A nanobody against a MerR family regulator from Clostridium tetani

The target is a MerR family transcriptional regulator from Clostridium tetani, possibly a single domain of it.

Target sequence: MIKEHKLLTGLSAKTIRFYESEDLICVKRNSNTYREYDDKNIDELRRIKILRKLDVLISKIKELNDGKTSLHDIFQAELKKLDENQLNLELKKSIIKLFLIIPLF

Starting nanobody: QVQLQESGGGLVQAGGSLRLSCAASGSTSSIEDEGWYRQAPGKEREFVAAISSGGRTDYRDSVKGRFTISRDNAKNTVYLQMNSLKPEDTAVYYCAADVDEDGDYSRYWGQGTQVTVSS

Structure prediction before any mutation:
Amino acid sequence: MIKEHKLLTGLSAKTIRFYESEDLICVKRNSNTYREYDDKNIDELRRIKILRKLDVLISKIKELNDGKTSLHDIFQAELKKLDENQLNLELKKSIIKLFLIIPLF
Amino acid sequence: QVQLQESGGGLVQAGGSLRLSCAASGSTSSIEDEGWYRQAPGKEREFVAAISSGGRTDYRDSVKGRFTISRDNAKNTVYLQMNSLKPEDTAVYYCAADVDEDGDYSRYWGQGTQVTVSS
């Protein structure tokens, strides 16, 4: 039930319902109209959680589900962005370290 | 709690440009993603563009290359620059903010701004 999905995914019921409303998962209903989360749903939610943690937009996750992109392409793009950010941060640190020694004009 | 206010809509001829603004107020530090959606009469609301807190952007295919989403963090404002506008872009445009408050993810909406593109 809802409590079991939180234990298995670490996501709140509100967050899971948000993802359902965005058509990122499809959840079956039992005879009493309560949601029934299966193993496929749990795996899908765990995947979404990882992608969101990597700053992957909801719109991009929808493109993945629609077959318009792949996990390989998403992760390649994210890795490239992280490498660029790392380089920019190291450049900024080097510039600051220089001006700690040599006063700016 | 997040409040969103759009501005910049209006009437423009095909080929023209508009810039929409979305000013956010309230608990803005909890905003993860921001974006623009649009809804034409008789149609469902559809995704237009989004920007993440880390600066990742995504666009609906039909607007890619014509629309640009950007953010001014100092003003808590997101912009949608719309160039080469077509009559098909006519819709009410809504700003949205996706907020993560202690693991509770939700979307907040603005009231919308009308964009009308005449031929």
């Amino acid at each position: 039930m809802i409590k079991e999905h939180k234990l298995l995914t670490g996501l709140s019921a509100k967050t899971i319902r948000f993802y359902e409303s965005e058509d990122l998962i499809c959840v079956k209903r039992n005879s009493n109209t309560y949601r029934e989360y299966d193993d496929k749903n749990i795996d899908e939610l765990r995947r979404i959680k990882i992608l969101r943690k990597l700053d992957v937009l909801i719109s991009k996750i929808k493109e993945l589900n629609d077959g318009k992109t792949s996990l390989h392409d998403i992760f390649q793009a994210e890795l490239k962005k992280l490498d660029e950010n790392q380089l920019n941060l190291e450049l900024k640190k080097s510039i600051i370290k220089l001006f700690l020694i040599i006063p700016l004009f | 709690q997040v409040q969103l206010q759009e501005s910049g809509g209006g009437l423009v001829q095909a080929g023209g440009s508009l810039r929409l603004s979305c000013a956010a107020s309230g608990s803005t530090s909890s905003i993860e993603d921001e974006g623009w959606y649009r809804q034409a009469p008789g149609k469902e609301r559809e995704f237009v563009a989004a920007i993440s807190s880390g600066g990742r952007t995504d666009y609906r295919d039909s607007v890619k290359g014509r629309f640009t989403i950007s953010r001014d963090n100092a003003k808590n404002t997101v912009y949608l620059q719309m160039n080469s506008l077509k009559p098909e872009d006519t819709a009410v445009y809504y700003c949205a903010a996706d907020v993560d408050e202690d693991g509770d993810y939700s979307r907040y909406w603005g009231q919308g701004t009308q964009v009308t593109v005449s031929s």

The site is mostly helical. On one side, target Ser12, Lys14, Thr15, Phe18 and Glu22 meet the nanobody's CDR3 loop. On the other, mainly facing CDR2, the hydrophobic target Leu57 lies among polar and charged neighbors: Arg52, Asp55, Ser59, Lys60, Glu63, Glu78 and Lys81.

Both chains are numbered sequentially, and every substitution is in the binder. All structures here are predicted, and the verdicts on binding come from scoring their interfaces, with nothing measured.

The first mutant combines Gly55Ala in CDR2 with Ser106Thr in CDR3 and ranks about level with the start. Ala55 only grazes the target, while Thr106 packs against target Lys14 and hydrogen-bonds to it. The added contacts bring no net advantage, and the starting design remains the running best.

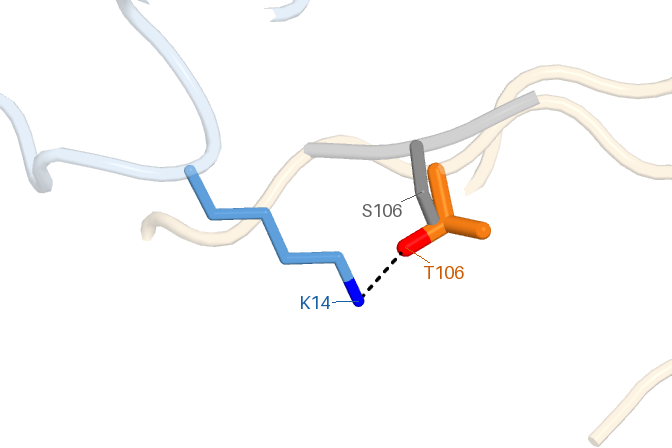
Ser106Thr beside target Lys14, with the old side chain in gray, the new one in orange and the target in blue. Only one of the repeated predictions is pictured each time, with dashes for its possible hydrogen bonds; the description keeps to bonds found in a majority of the models.

Pairing Asp58Ala in CDR2 with Arg107Leu in CDR3 makes predicted affinity fall sharply. Binder Asp58 hydrogen-bonds to target Ser59 and forms a salt bridge with target Lys60, while binder Arg107 rests on target Phe18 and pairs with target Glu22. Neither replacement can make these polar bonds, but the mutant has no reliable pose, and the two effects cannot be separated.

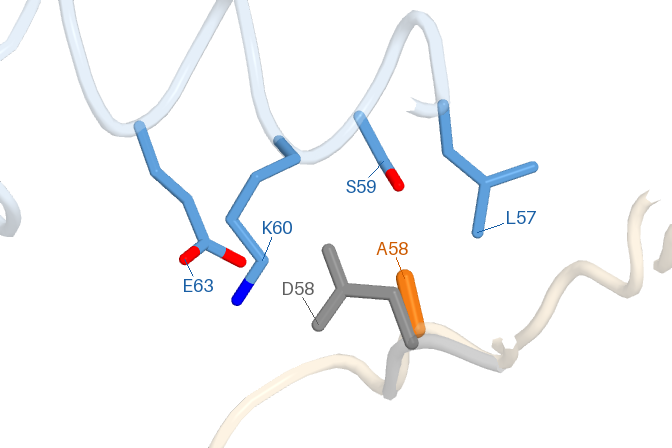
Asp58Ala, laid onto the earlier design's pose, near target Leu57, Ser59, Lys60 and Glu63.

Ser52Ala, in CDR2, is predicted to impair binding severely. The serine hydrogen-bonds to target Asp55 while lying against target Leu57. Alanine lacks only the hydroxyl, yet the complex can no longer be modelled with confidence, which suggests that this group anchors the loop.

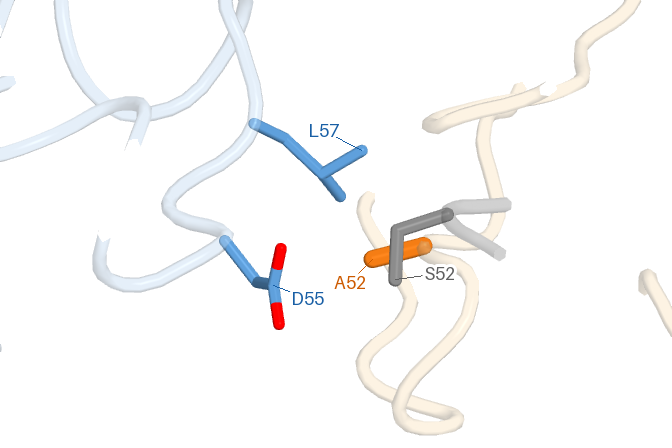
Ser52Ala with target Asp55 and Leu57.

Gly54Asn, in the same loop, ranks lower than the running best. The glycine bonds to target Asp55 through its backbone. Asparagine also bonds to that residue, but binder Ser52 loses its hold on both target Asp55 and Leu57. A side chain here probably distorts the turn.

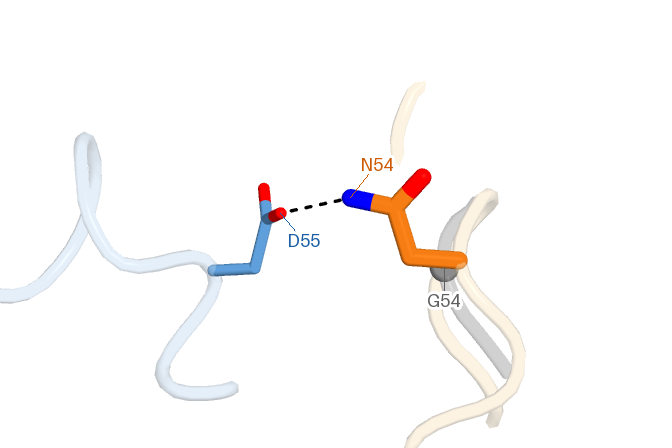
Gly54Asn beside target Asp55.

Ser53Gly leaves predicted affinity essentially unchanged. Serine and glycine alike only brush target Asp55 from this CDR2 position, so there seems to be little to lose. The serine stays.

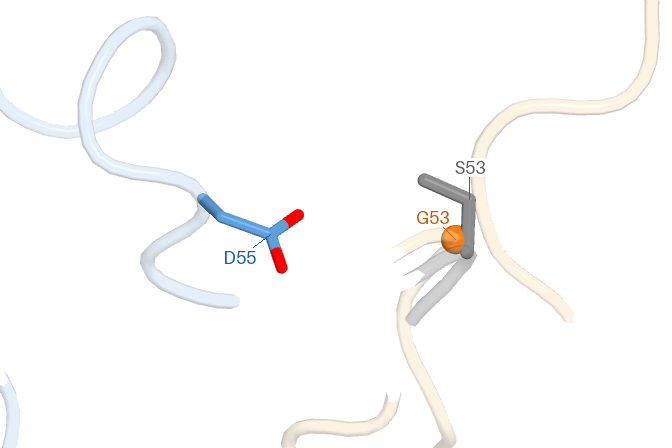
Ser53Gly beside target Asp55.

Asp58Ile is expected to hurt. It removes a negative charge from beside target Glu63, but isoleucine cannot make the aspartate's bonds to target Ser59 and Lys60. The mutant's placement is uncertain, though the result suggests that this patch needs a polar partner.

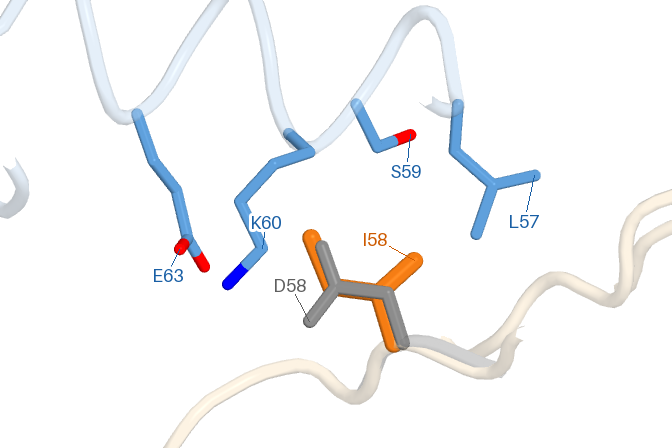
Asp58Ile among target Leu57, Ser59, Lys60 and Glu63.

Tyr105Met, in CDR3, ranks higher and becomes the running best. Methionine keeps the backbone hydrogen bond to target Thr15 and the packing against target Thr15 and Phe18. The tyrosine's bond to target Arg52 disappears, while binder Ser106 gains one to target Lys14. A flexible nonpolar chain may fit this patch more comfortably than a rigid ring.

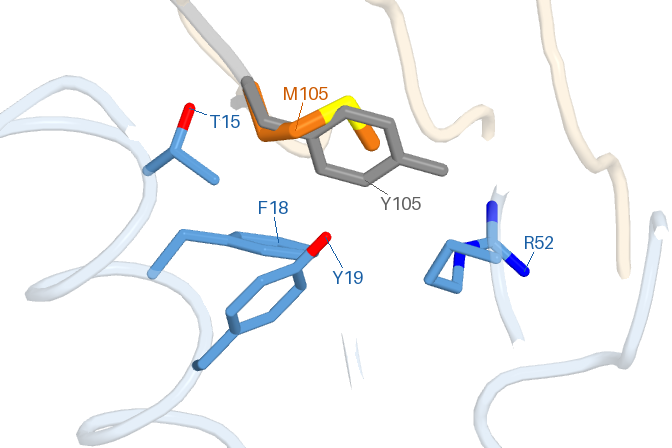
Tyr105Met among target Thr15, Phe18, Tyr19 and Arg52.

With Arg56Leu in CDR2, predicted affinity rises, and the substitution is carried forward. Arginine forms salt bridges with target Asp55 and Glu78. Leucine gives these up and lies against target Glu78 and Lys81, while binder Ser53 gains a hydrogen bond to target Asp55. Exposed salt bridges often yield little because water competes for both partners, so covering the hydrocarbon stems of these charged residues may be worth more.

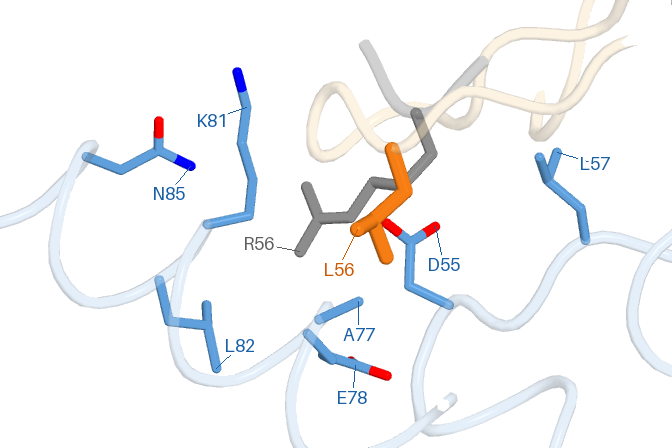
Arg56Leu with target residues including Asp55, Glu78 and Lys81.

Arg107Lys is neither superior nor inferior by the score, and the running best is unchanged. Lysine preserves the salt bridge to target Glu22 but leaves target Phe18. Binder Asp98 takes up contact with that ring, though it comes near the like charge of target Glu22.

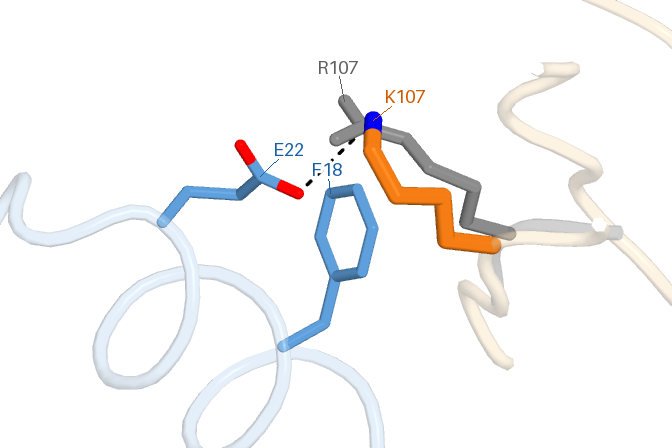
Arg107Lys with target Phe18 and Glu22.

Gly55Gln together with Ser106Leu is expected to hurt. Glutamine reaches target Lys81, which the glycine hardly meets, and leucine makes only glancing contact with target Lys14. Binder Ser53 loses its bond to target Asp55, a possible cause that cannot be assigned to either substitution alone.

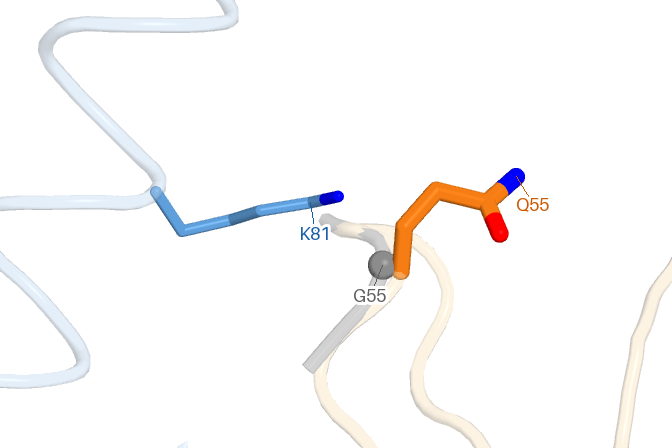
Gly55Gln beside target Lys81.

The mutant carrying Leu56Asn and Asp58Glu is inferior by the score. Asn56 hydrogen-bonds to target Asp55, Glu78 and Lys81. The longer Glu58 keeps the salt bridge to target Lys60 but drops the bond to target Ser59, and binder Ser53 again lets go of target Asp55. The new bonds apparently fail to repay what is lost.

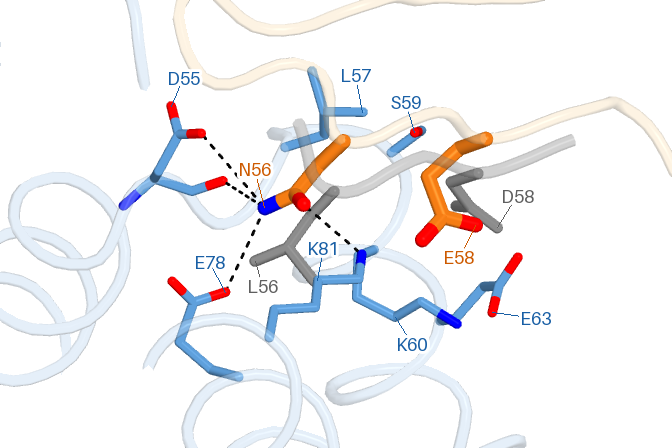
Leu56Asn and Asp58Glu with target residues including Asp55, Ser59, Lys60, Glu78 and Lys81.

Asp58Asn with Arg107Lys is predicted to improve binding, and both enter the running best. Asparagine trades the salt bridge for hydrogen bonding across target Ser59, Lys60 and Glu63, and removes a negative charge from beside that glutamate. Lys107 still pairs with target Glu22, and binder Asp33 gains a bond to the backbone of target Ile58. Since Arg107Lys alone makes little difference, the gain probably comes from Asn58, whose amide can both donate and accept hydrogen bonds.

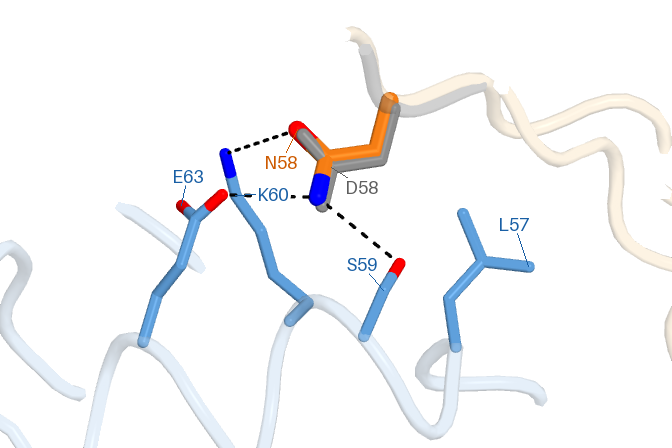
Asp58Asn among target Leu57, Ser59, Lys60 and Glu63.

Ser52Asp combined with Leu56Tyr ranks far lower. Asp52 finds a salt bridge to target Lys81, but binder positions 52, 53 and 54 all lose their hydrogen bonds to target Asp55. Tyr56 lacks leucine's contact with target Glu78. Repulsion between the two aspartates is plausible, although the bulky ring may contribute.

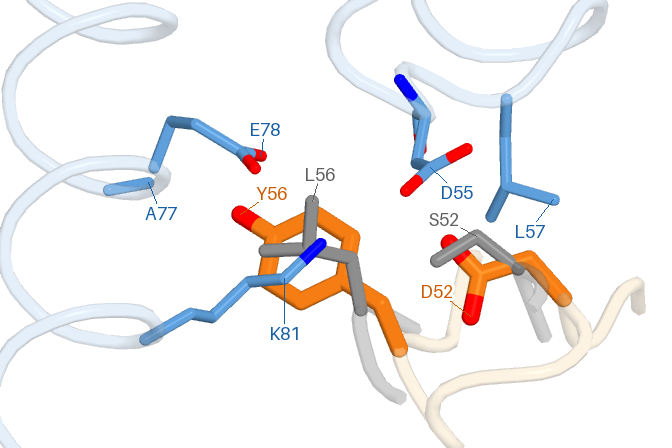
Ser52Asp and Leu56Tyr with target Asp55, Leu57, Ala77, Glu78 and Lys81.

With Ser52Pro, predicted affinity falls steeply. Proline still lies against target Leu57 but has no hydrogen-bond donor. The same bonds to target Asp55 vanish, as does the one from binder Asp33 to target Ile58. Nonpolar contact apparently cannot replace the serine hydroxyl.

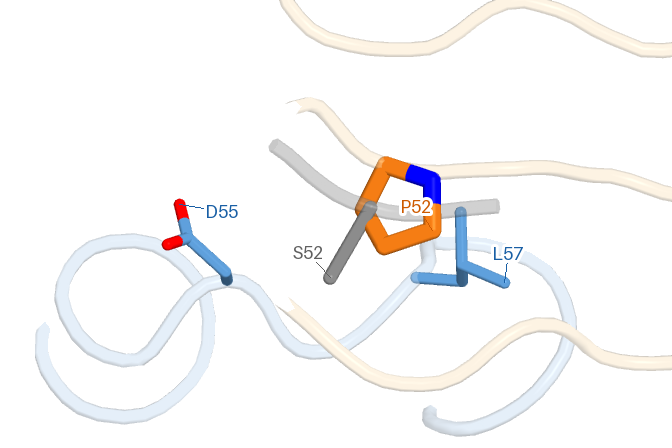
Ser52Pro with target Asp55 and Leu57.

Asp33Glu in CDR1 and Asp98Glu in CDR3 are together predicted to impair binding. Glu33 retains the salt bridge to target Arg52 and the contacts with target Leu57 and Ile58, while Glu98 stays against target Phe18 and near target Glu22. Some packing is even added, so the contacts do not explain the decline.

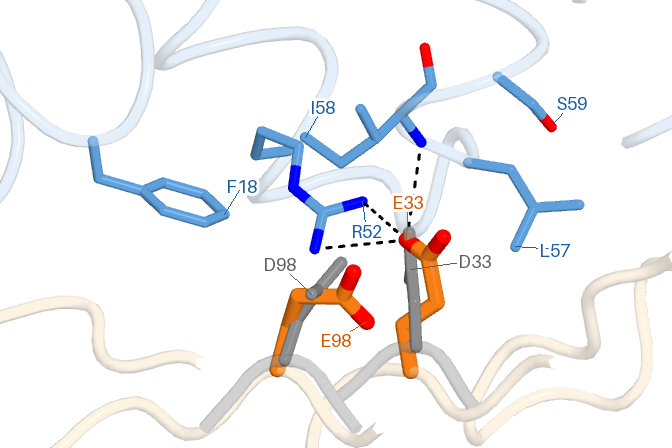
Asp33Glu and Asp98Glu with target Phe18, Arg52, Leu57, Ile58 and Ser59.

Asn58Lys is expected to hurt greatly. Lysine lies along target Ser59, Lys60 and Glu63 without any of asparagine's hydrogen bonds, and binder Leu56 stops packing against target Glu78. The positive charge may also be unwelcome near target Lys60.

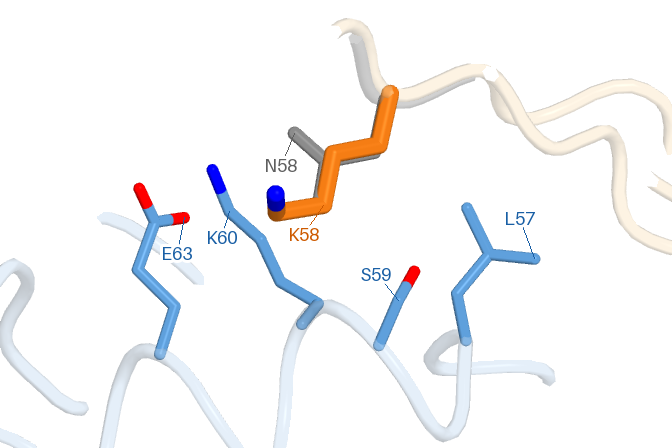
Asn58Lys among target Leu57, Ser59, Lys60 and Glu63.

The Asn58His and Met105Gly mutant ranks lower. Histidine bonds to target Ser59 and Glu63 but not to target Lys60. Glycine gives up methionine's packing and its backbone bond to target Thr15, and binder Ser106 loses its bond to target Lys14. Either substitution could account for the drop.

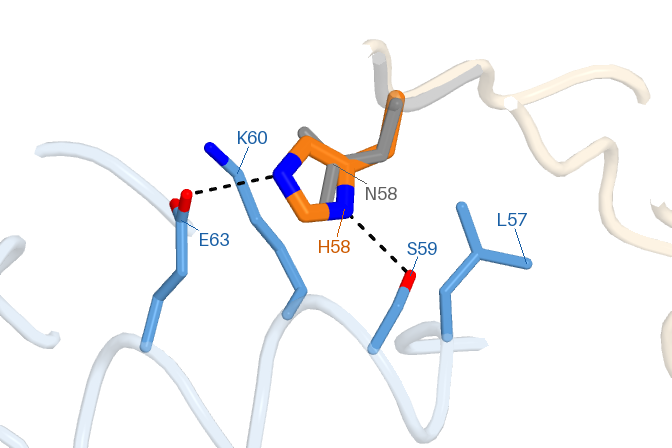
Asn58His among target Leu57, Ser59, Lys60 and Glu63.

Asp33Ile is far inferior by the score. The aspartate pairs with target Arg52, rests against target Leu57 and bonds to the backbone of target Ile58. No dependable pose emerges for the mutant, but isoleucine can supply neither polar interaction, a likely reason for the loss.

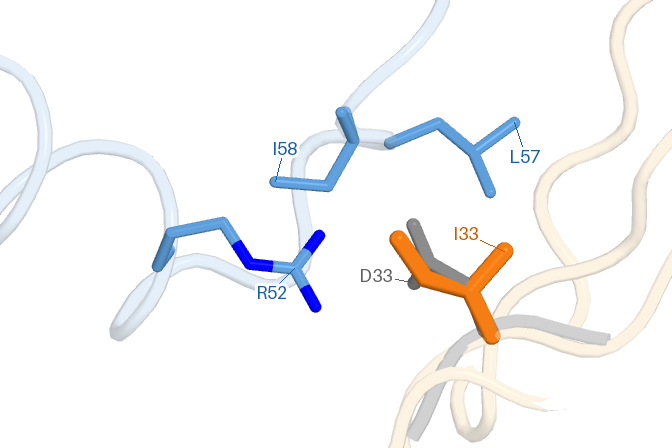
Asp33Ile, laid onto the earlier design's pose, near target Arg52, Leu57 and Ile58.

Ala50Ile and Tyr59Asn, both in CDR2, together rank far lower. Binder Ala50 sits against target Leu57, while binder Tyr59 scarcely reaches target Glu63. Isoleucine may crowd the leucine, but with two substitutions and an uncertain pose, the cause remains open.

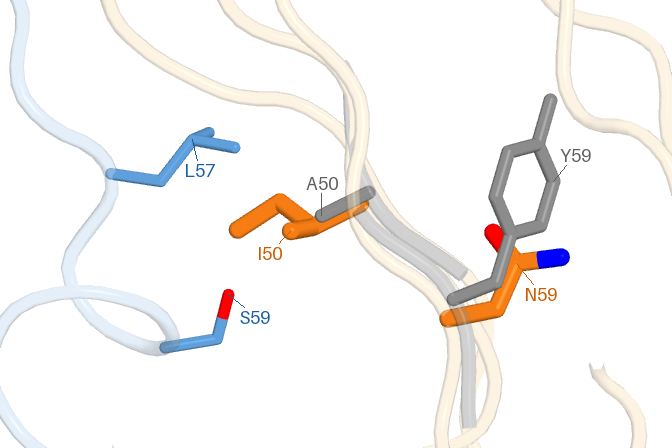
Ala50Ile and Tyr59Asn with target Leu57 and Ser59.

The best design overall carries Arg56Leu, Asp58Asn, Tyr105Met and Arg107Lys. It ranks far higher than the start, and its interface is predicted with confidence.

Final nanobody: QVQLQESGGGLVQAGGSLRLSCAASGSTSSIEDEGWYRQAPGKEREFVAAISSGGLTNYRDSVKGRFTISRDNAKNTVYLQMNSLKPEDTAVYYCAADVDEDGDMSKYWGQGTQVTVSS

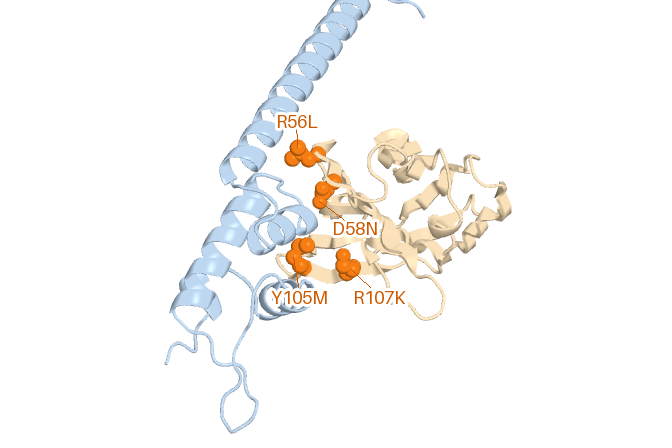
The final complex, with the target in pale blue, the binder in pale orange and the side chains that differ from the start as orange spheres.

The predictions favor a binder with short polar anchors around target Leu57. Binder Asp33 pairs with target Arg52, binder Ser52, Ser53 and Gly54 hydrogen-bond to target Asp55, and a neutral amide at binder position 58 serves target Ser59, Lys60 and Glu63 at once. Beyond these, the predictions favor nonpolar chains: leucine at 56 against target Glu78 and Lys81, and methionine at 105 against target Thr15 and Phe18. Either lysine or arginine at 107 can meet target Glu22.

The predictions disfavor replacing binder Ser52 or Gly54, making position 33 hydrophobic, and putting a nonpolar or positively charged chain at 58. Less certainly, they disfavor bulk at 50. New contacts are not expected to help when they come at the cost of the hydrogen bonds to target Asp55.